Biochemist: The target is a bacterial sensory transduction regulator from Corynebacterium: MSWTHNVAESDPTPVTLSRVEAIFRKNNVECEVDEGGLSTWIQGYFSFFQLLGEKNLVFSVRRENSELDISKLPIVKEWANIRNSRGTVGTCAYEVADGTIRFTVAHAIPVIFGATDQQLEEWILTGTALLVEHLETLNEMLGLAEAGWIRP

The starting minibinder is: MKYKKIFEAIEKISNPDLAARLVVVLFMMLNAAAKGDTRDTFHFFFGGLVEDDYEKFLDVVEEFKKELPDFEITLEVDEENKEYILTTKFIQ

Computed backbone of the complex, before any changes:
């Protein structure tokens, strides 16, 4: 009967984009890393990861090619206000240019003390899922407006 | 360290959710500058999260203006409705 070694829990180590890449590859998600950051696709949304000032892992999700007519601005403003007022994971932002609106959700996690592989995986997978929820809420709010809900 | 004074100001924020949102603002500004995108105006809503850290929040906004002179940065305040809107635009 052979001895089995206890596998030590990994100690926190510095967070890097290579470690983020490894987590996506472990989960069968293709990604691309370059000098600017890591990009991938989460549930059909474009996602981008960057280490900012070596202090924060920052990541975003957005819809590519999803511009709203400026007439939707009141709905987008309400969405951003409601979602950002609840304070937890995700900051909803919008951009206005040339009569159109684009929108993004992003989050920043402090990483100065590093992370274990398990912690980092949880932050990334749970974090991106929560960012997608913000976008899905906007889609629902836009769908209600498109259905012609009329307020007396 | 790059953007040291901005990060020092953010570190004084007591509410970690507000601090994270301000890091997101910096992230989005830097990405706009990297793309050379001068047509987009970004809007960031801060609700009641600002209330307990209002003066420190204003200090961070001032550090953005000082450290990122290629941006037009304005803060709209509606205290009655607890709406605080930070608007940023890369101008070169």
């Amino acid at each position: 009967m052979s001895w089995t070694h206890n596998v030590a829990e990994s100690d926190p180590t510095p967070v890097t984009l290579s470690r983020v890449e490894a987590i996506f590859r472990k989960n069968n998600v293709e990604c691309e890393v370059d000098e600017g950051g890591l990009s991938t696709w989460i549930q059909g949304y474009f996602s981008f990861f960057q280490l900012l000032g070596e202090k924060n892992l920052v990541f975003s999700v957005r819809r590519e090619n999803s511009e709203l007519d400026i007439s939707k601005l009141p709905i987008v403003k309400e969405w951003a206000n409601i979602r950002n007022s609840r304070g937890t994971v995700g900051t909803c932002a919008y951009e206005v240019a040339d009569g159109t609106i684009r929108f993004t959700v992003a989050h920043a996690i402090p990483v100065i003390f590093g992370a274990t592989d398990q912690q980092l995986e949880e932050w990334i997978l749970t974090g991106t899922a929560l960012l997608v929820e913000h976008l899905e809420t906007l889609n629902e709010m836009l769908g209600l407006a498109e259905a012609g809900w009329i307020r007396p | 360290m790059k953007y040291k004074k901005i990060f020092e100001a953010i570190e004084k924020i007591s509410n970690p959710d507000l601090a994270a949102r301000l890091v997101v603002v910096l992230f989005m500004m830097l990405n706009a500058a990297a793309k050379g995108d001068t047509r987009d105006t970004f809007h960031f809503f801060f609700g009641g999260l600002v209330e307990d850290d209002y003066e420190k929040f204003l200090d961070v906004v001032e550090e953005f203006k000082k450290e990122l002179p290629d941006f037009e940065i304005t803060l709209e305040v509606d205290e009655e409705n607890k709406e605080y809107i930070l608007t940023t635009k890369f101008i070169q």

Structural biologist: Every structure and outcome here is a prediction, not an experimental result.

Biochemist: Does the variant with R to V at position 21 and F to Y at position 42 outperform the starting design?

Structural biologist: No, its predicted binding is far worse. Binder R21, in helix 2, hydrogen-bonds to target T91 and the backbone of N84 and G90; valine merely rests against T91. In strand 1, Y42 adds a hydrogen bond to target R102, but the pose shifts and binder E11 loses its salt bridge to target K55.

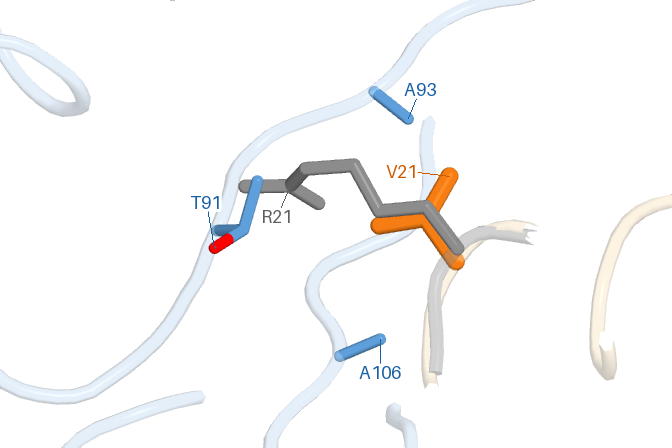
R to V at position 21 near target T91, A93 and A106, with the old binder overlaid on the new pose, the old side chain gray, the new orange and target residues blue. Only one of the repeated predictions is pictured each time, with dashes for its possible hydrogen bonds; the discussion ignores those that don't recur across predictions.

Biochemist: What do F to L at position 27 and L to I at position 49 do to the complex's strength?

Structural biologist: Nothing notable is predicted. In helix 2, leucine keeps target Q50 and V58 and trades F48 for L52, plausibly a fair hydrophobic exchange. Position 49, in helix 3, only grazes the target either way.

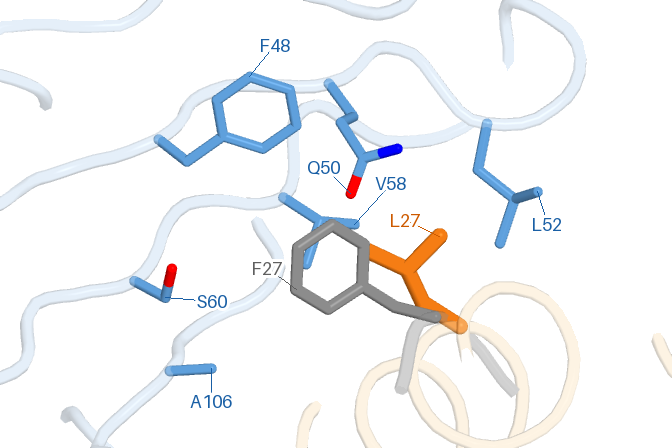
F to L at position 27, with target F48, Q50, L52 and V58.

Biochemist: Characterise the effect of M to Y at position 1 with R to N at position 21.

Structural biologist: Unfavourable: predicted binding suffers. The binder's first residue still leans on target K55. Asparagine keeps the hydrogen bond to target T91 but loses those to the backbone, probably because it is too short.

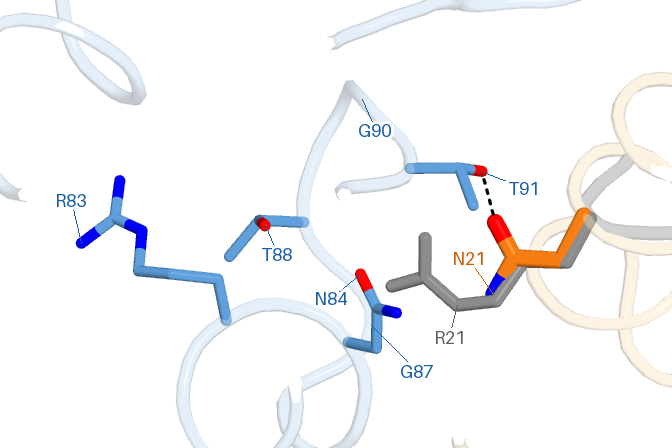
R to N at position 21, with target N84, G90 and T91.

Biochemist: Is binding enhanced by F to Y at position 7, F to L at position 42 and L to I at position 49?

Structural biologist: No, it is computed to be essentially unaltered. In helix 1, Y7 keeps target K55 but leaves L52. Binder L42 meets target E95 as phenylalanine does, and I49 makes no lasting contact.

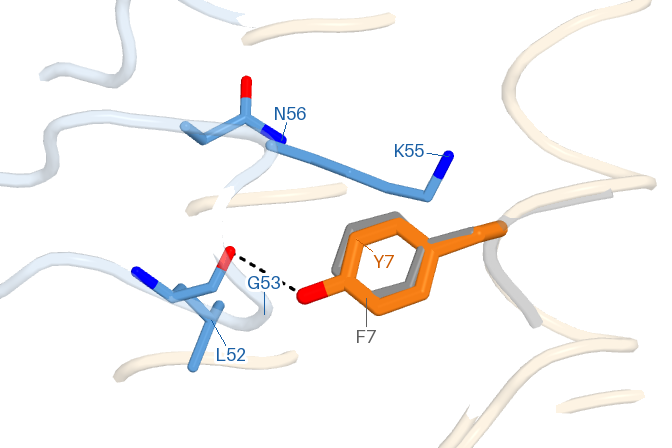
F to Y at position 7, with target L52 and K55.

Biochemist: Do R to I at position 21, F to Y at position 27 and E to R at position 83 outperform the parent?

Structural biologist: No, the variant is predicted to underperform. Binder I21 cannot replace arginine's hydrogen bonds, and Y27 loses target F48. In strand 3, R83 gains a hydrogen bond to target N81, apparently too little to compensate.

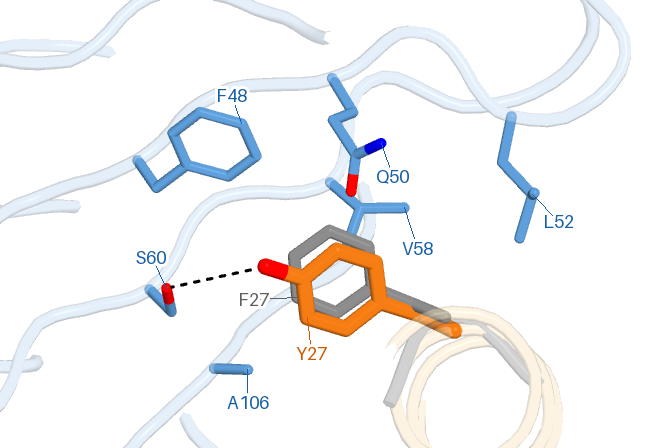
F to Y at position 27, with target F48, Q50 and V58.

Biochemist: What do D to Y at position 37 and D to N at position 40 do to the complex?

Structural biologist: They strengthen it in the prediction, making this the parent. Both aspartates, in a loop and strand 1, sit near target E95, so removing them may ease repulsion, though a salt bridge to target R102 goes too. Binder Y37 hydrogen-bonds to target S60 and lies against R62. The pose shifts, with binder T41 now pairing its backbone with target Y94 instead of V96.

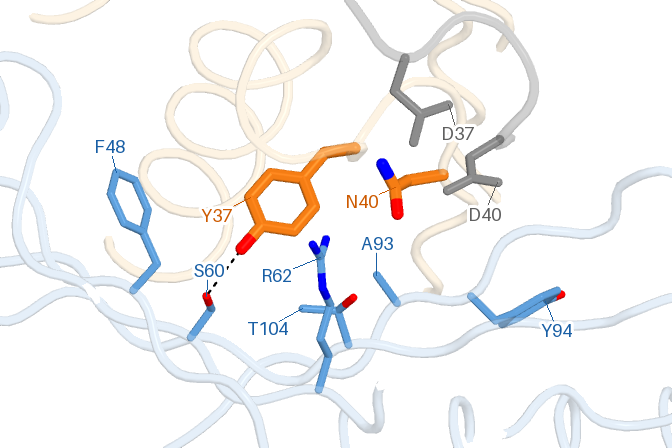
D to Y at position 37 and D to N at position 40 near target S60, R62, A93 and Y94, with the old binder overlaid on the new pose.

Biochemist: Characterise R to K at position 21, V to E at position 23 and N to K at position 40.

Structural biologist: Very unfavourable: predicted binding suffers greatly, and the binder cannot be placed reliably, so its new contacts are unknown. The parent's V23, in helix 2, nestles against target N56 and A108, where burying a charge could be costly.

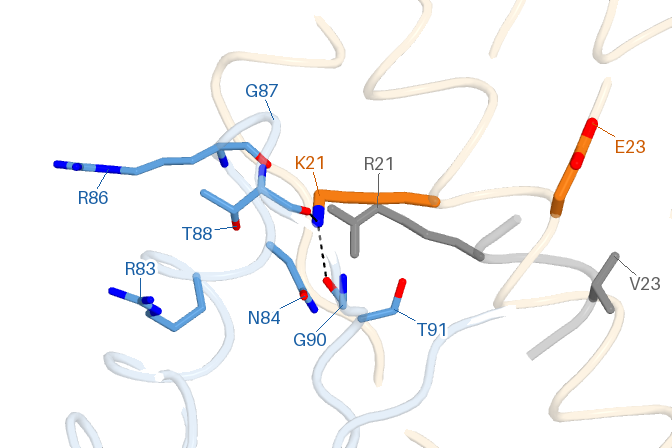
R to K at position 21 and V to E at position 23, with target N84, G90 and T91.

Biochemist: Is binding enhanced by F to N at position 7, R to K at position 21 and N to H at position 31?

Structural biologist: No, it is predicted to be greatly diminished. Binder N7 gives up the greasy contact with target L52. Lysine keeps the charge and the bond to target N84, but not those to G90 and T91. In helix 2, H31 trades a hydrogen bond with target Q50 for contact with F48.

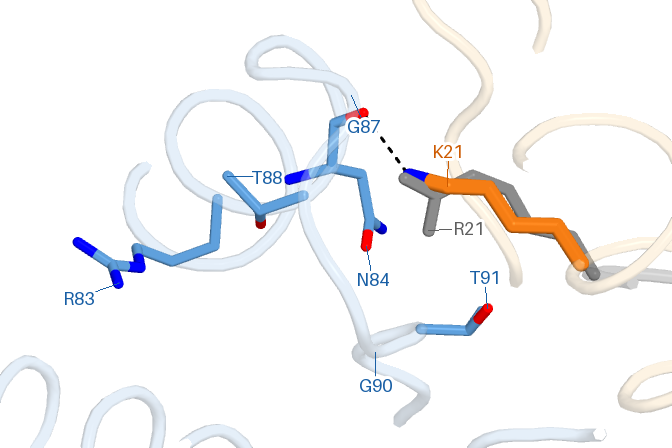
R to K at position 21, with target N84, G90 and T91.

Biochemist: Do F to Y at position 42, F to P at position 44 and F to S at position 46 outperform the parent?

Structural biologist: Yes, in the prediction, and all are carried forward. Along strand 1, Y42 pairs backbones with target Y94 and lies against Y94 and V96, while binder N40 pairs with V96. The phenylalanines at 44 and 46 make no lasting target contact, whereas P44 meets target A80 and bonds to N84 through its backbone, and S46 meets S85. The strand probably fits better, although binder R21 loses its bonds to target G90 and T91.

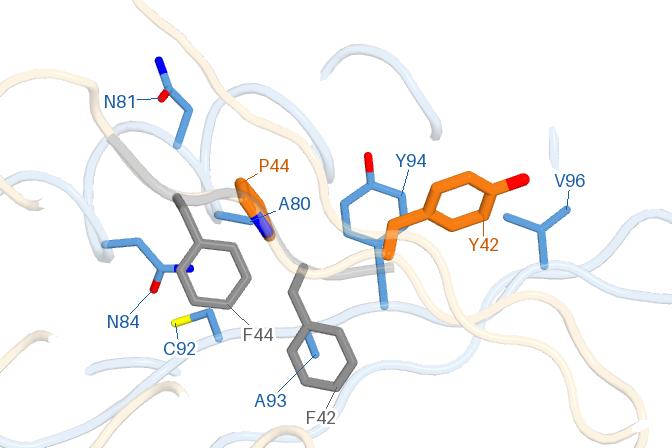
F to Y at position 42 and F to P at position 44, with target A80, N84, Y94 and V96.

Biochemist: What do L to A at position 26, F to L at position 27 and Y to F at position 42 do to the complex?

Structural biologist: They weaken it sharply in the model. In helix 2, A26 no longer reaches target L52, and L27 gains L52 but abandons F48, Q50, S60 and A106. Binder F42 loses the backbone pairing with target Y94. Leucine at 27 is tolerated earlier, so the combination or the changed parent may matter.

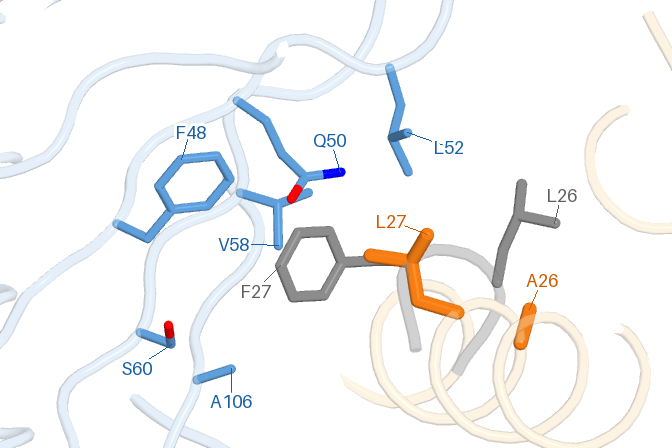
F to L at position 27 and L to A at position 26, with target F48, Q50, L52 and V58.

Biochemist: Characterise Y to A at position 42 with E to K at position 83.

Structural biologist: Neutral: predicted binding is about the same. Alanine loses target V96 but keeps the pairing with Y94, suggesting that the backbone matters more than the ring. Binder K83 gives up a hydrogen bond to target N81 at no evident cost.

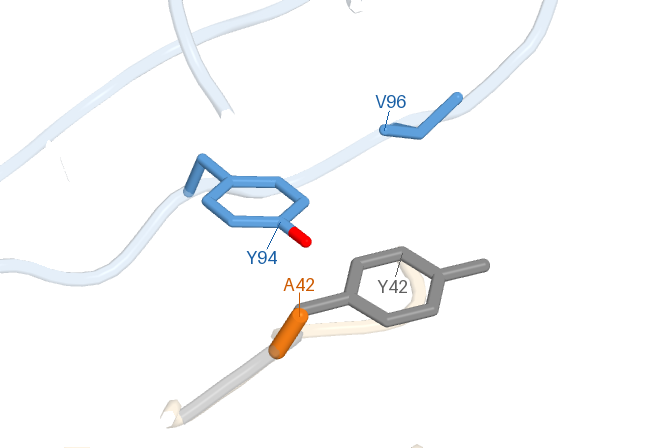
Y to A at position 42, with target Y94 and V96.

Biochemist: Is binding enhanced by F to L at position 7, E to D at position 11 and R to H at position 39?

Structural biologist: No, the prediction has it diminished. In helix 1, L7 loses target L52 and the shorter D11 loses the salt bridge to K55. In the loop, H39 keeps target A97 but not E95 or R102. Any of these losses could contribute.

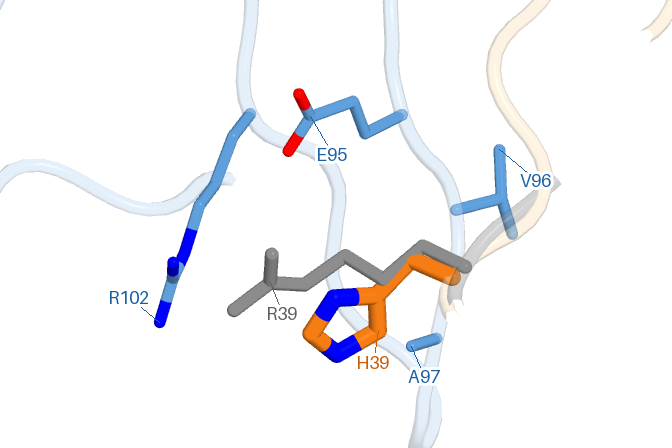
R to H at position 39, with target E95, A97 and R102.

Biochemist: Do D to E at position 17 and L to P at position 30 outperform the parent?

Structural biologist: No, modelled binding is far worse, and the contacts hardly explain it. Binder E17 gains target G87, and position 30 loses only a glancing touch on L52. Both lie in helix 2, which proline may distort.

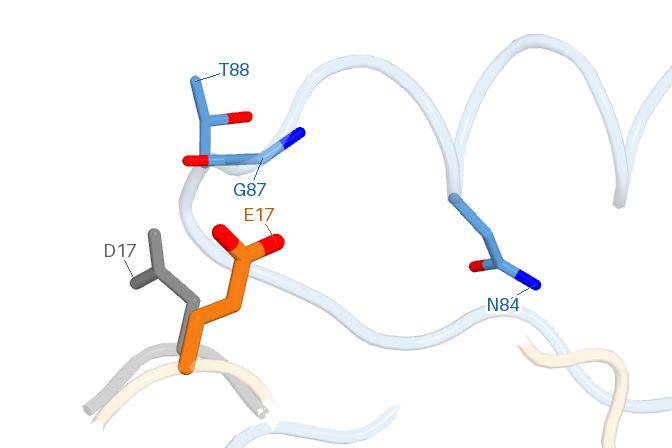
D to E at position 17, with target N84, G87 and T88.

Biochemist: What do L to I at position 26, F to Y at position 27 and R to M at position 39 do to the complex?

Structural biologist: They are predicted to weaken it. Binder I26 only brushes target L52. Y27 leaves target A106 but hydrogen-bonds to S60 and the F48 backbone, which may not repay burying a hydroxyl. M39 keeps arginine's neighbours without its charge.

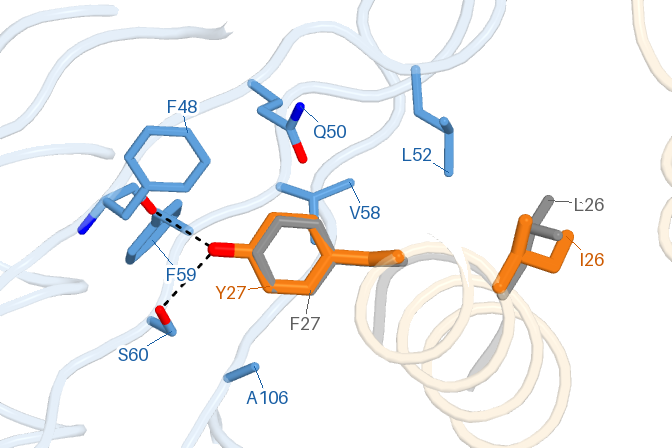
F to Y at position 27 and L to I at position 26, with target F48, L52, S60 and A106.

Biochemist: Characterise V to L at position 24 with E to M at position 83.

Structural biologist: Very unfavourable: predicted binding drops steeply. In helix 2, valine sits against target T91, A106 and H107; leucine adds V58 and A108, which may mean crowding. Binder M83 loses the hydrogen bond to target N81, but so does the tolerated lysine, making position 24 the likelier cause.

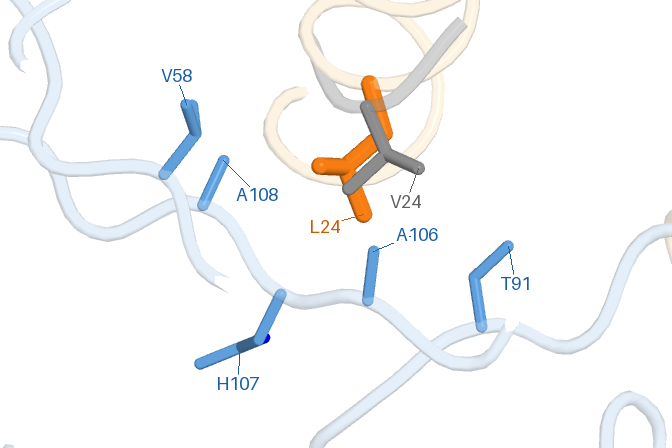
V to L at position 24, with target V58, T91, A106, H107 and A108.

Biochemist: Is binding enhanced by N to Q at position 31, Y to D at position 37 and N to D at position 40?

Structural biologist: Yes, it is predicted to be enhanced, and these edits are kept. The longer Q31 lies against target F48 and hydrogen-bonds to Q50, both of which asparagine only skims in this parent. Binder D37 forms a salt bridge with target R102 despite nearby E95, and D40 keeps the backbone pairing with V96. Both starting aspartates are thus restored, so their value probably depends on how the strand sits.

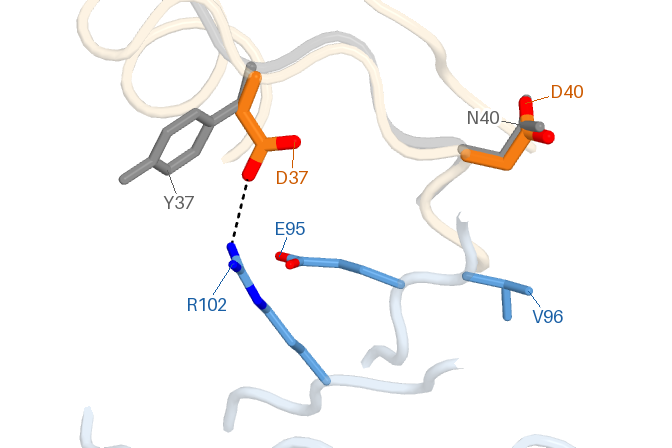
N to D at position 40 and Y to D at position 37, with target E95, V96 and R102.

Biochemist: Which design is best overall?

Structural biologist: That variant, with a confidently modelled interface and far better predicted binding than the start. It carries Q31, Y42, P44 and S46: MKYKKIFEAIEKISNPDLAARLVVVLFMMLQAAAKGDTRDTYHPFSGGLVEDDYEKFLDVVEEFKKELPDFEITLEVDEENKEYILTTKFIQ

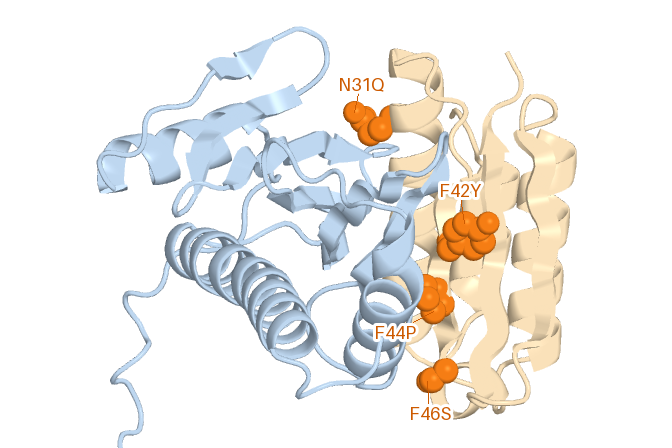
The final complex, with the target pale blue, the binder pale orange and side chains that differ from the start as orange spheres.

Biochemist: What does this target want from a binder?

Structural biologist: The predictions favour a hydrophobic helix face against the target's strands, though edits come in groups, so individual roles are inferred. That means compact valines at binder positions 23 and 24 near target A108 and A106, F27 over target F48 and V58, and F7 and L26 on target L52.

Around that core they favour long polar binder side chains: R21 reaching target N84, E11 pairing with target K55 and Q31 bonding to target Q50. Binder D37 and R39 flank target E95 and R102. Binder positions 40 and 42 supply backbone pairing with target V96 and Y94, followed by small residues at 44 and 46.

They disfavour replacing R21, even with lysine, along with charge at 23, extra bulk at 24, tyrosine at 27, proline within helix 2 and shortening E11.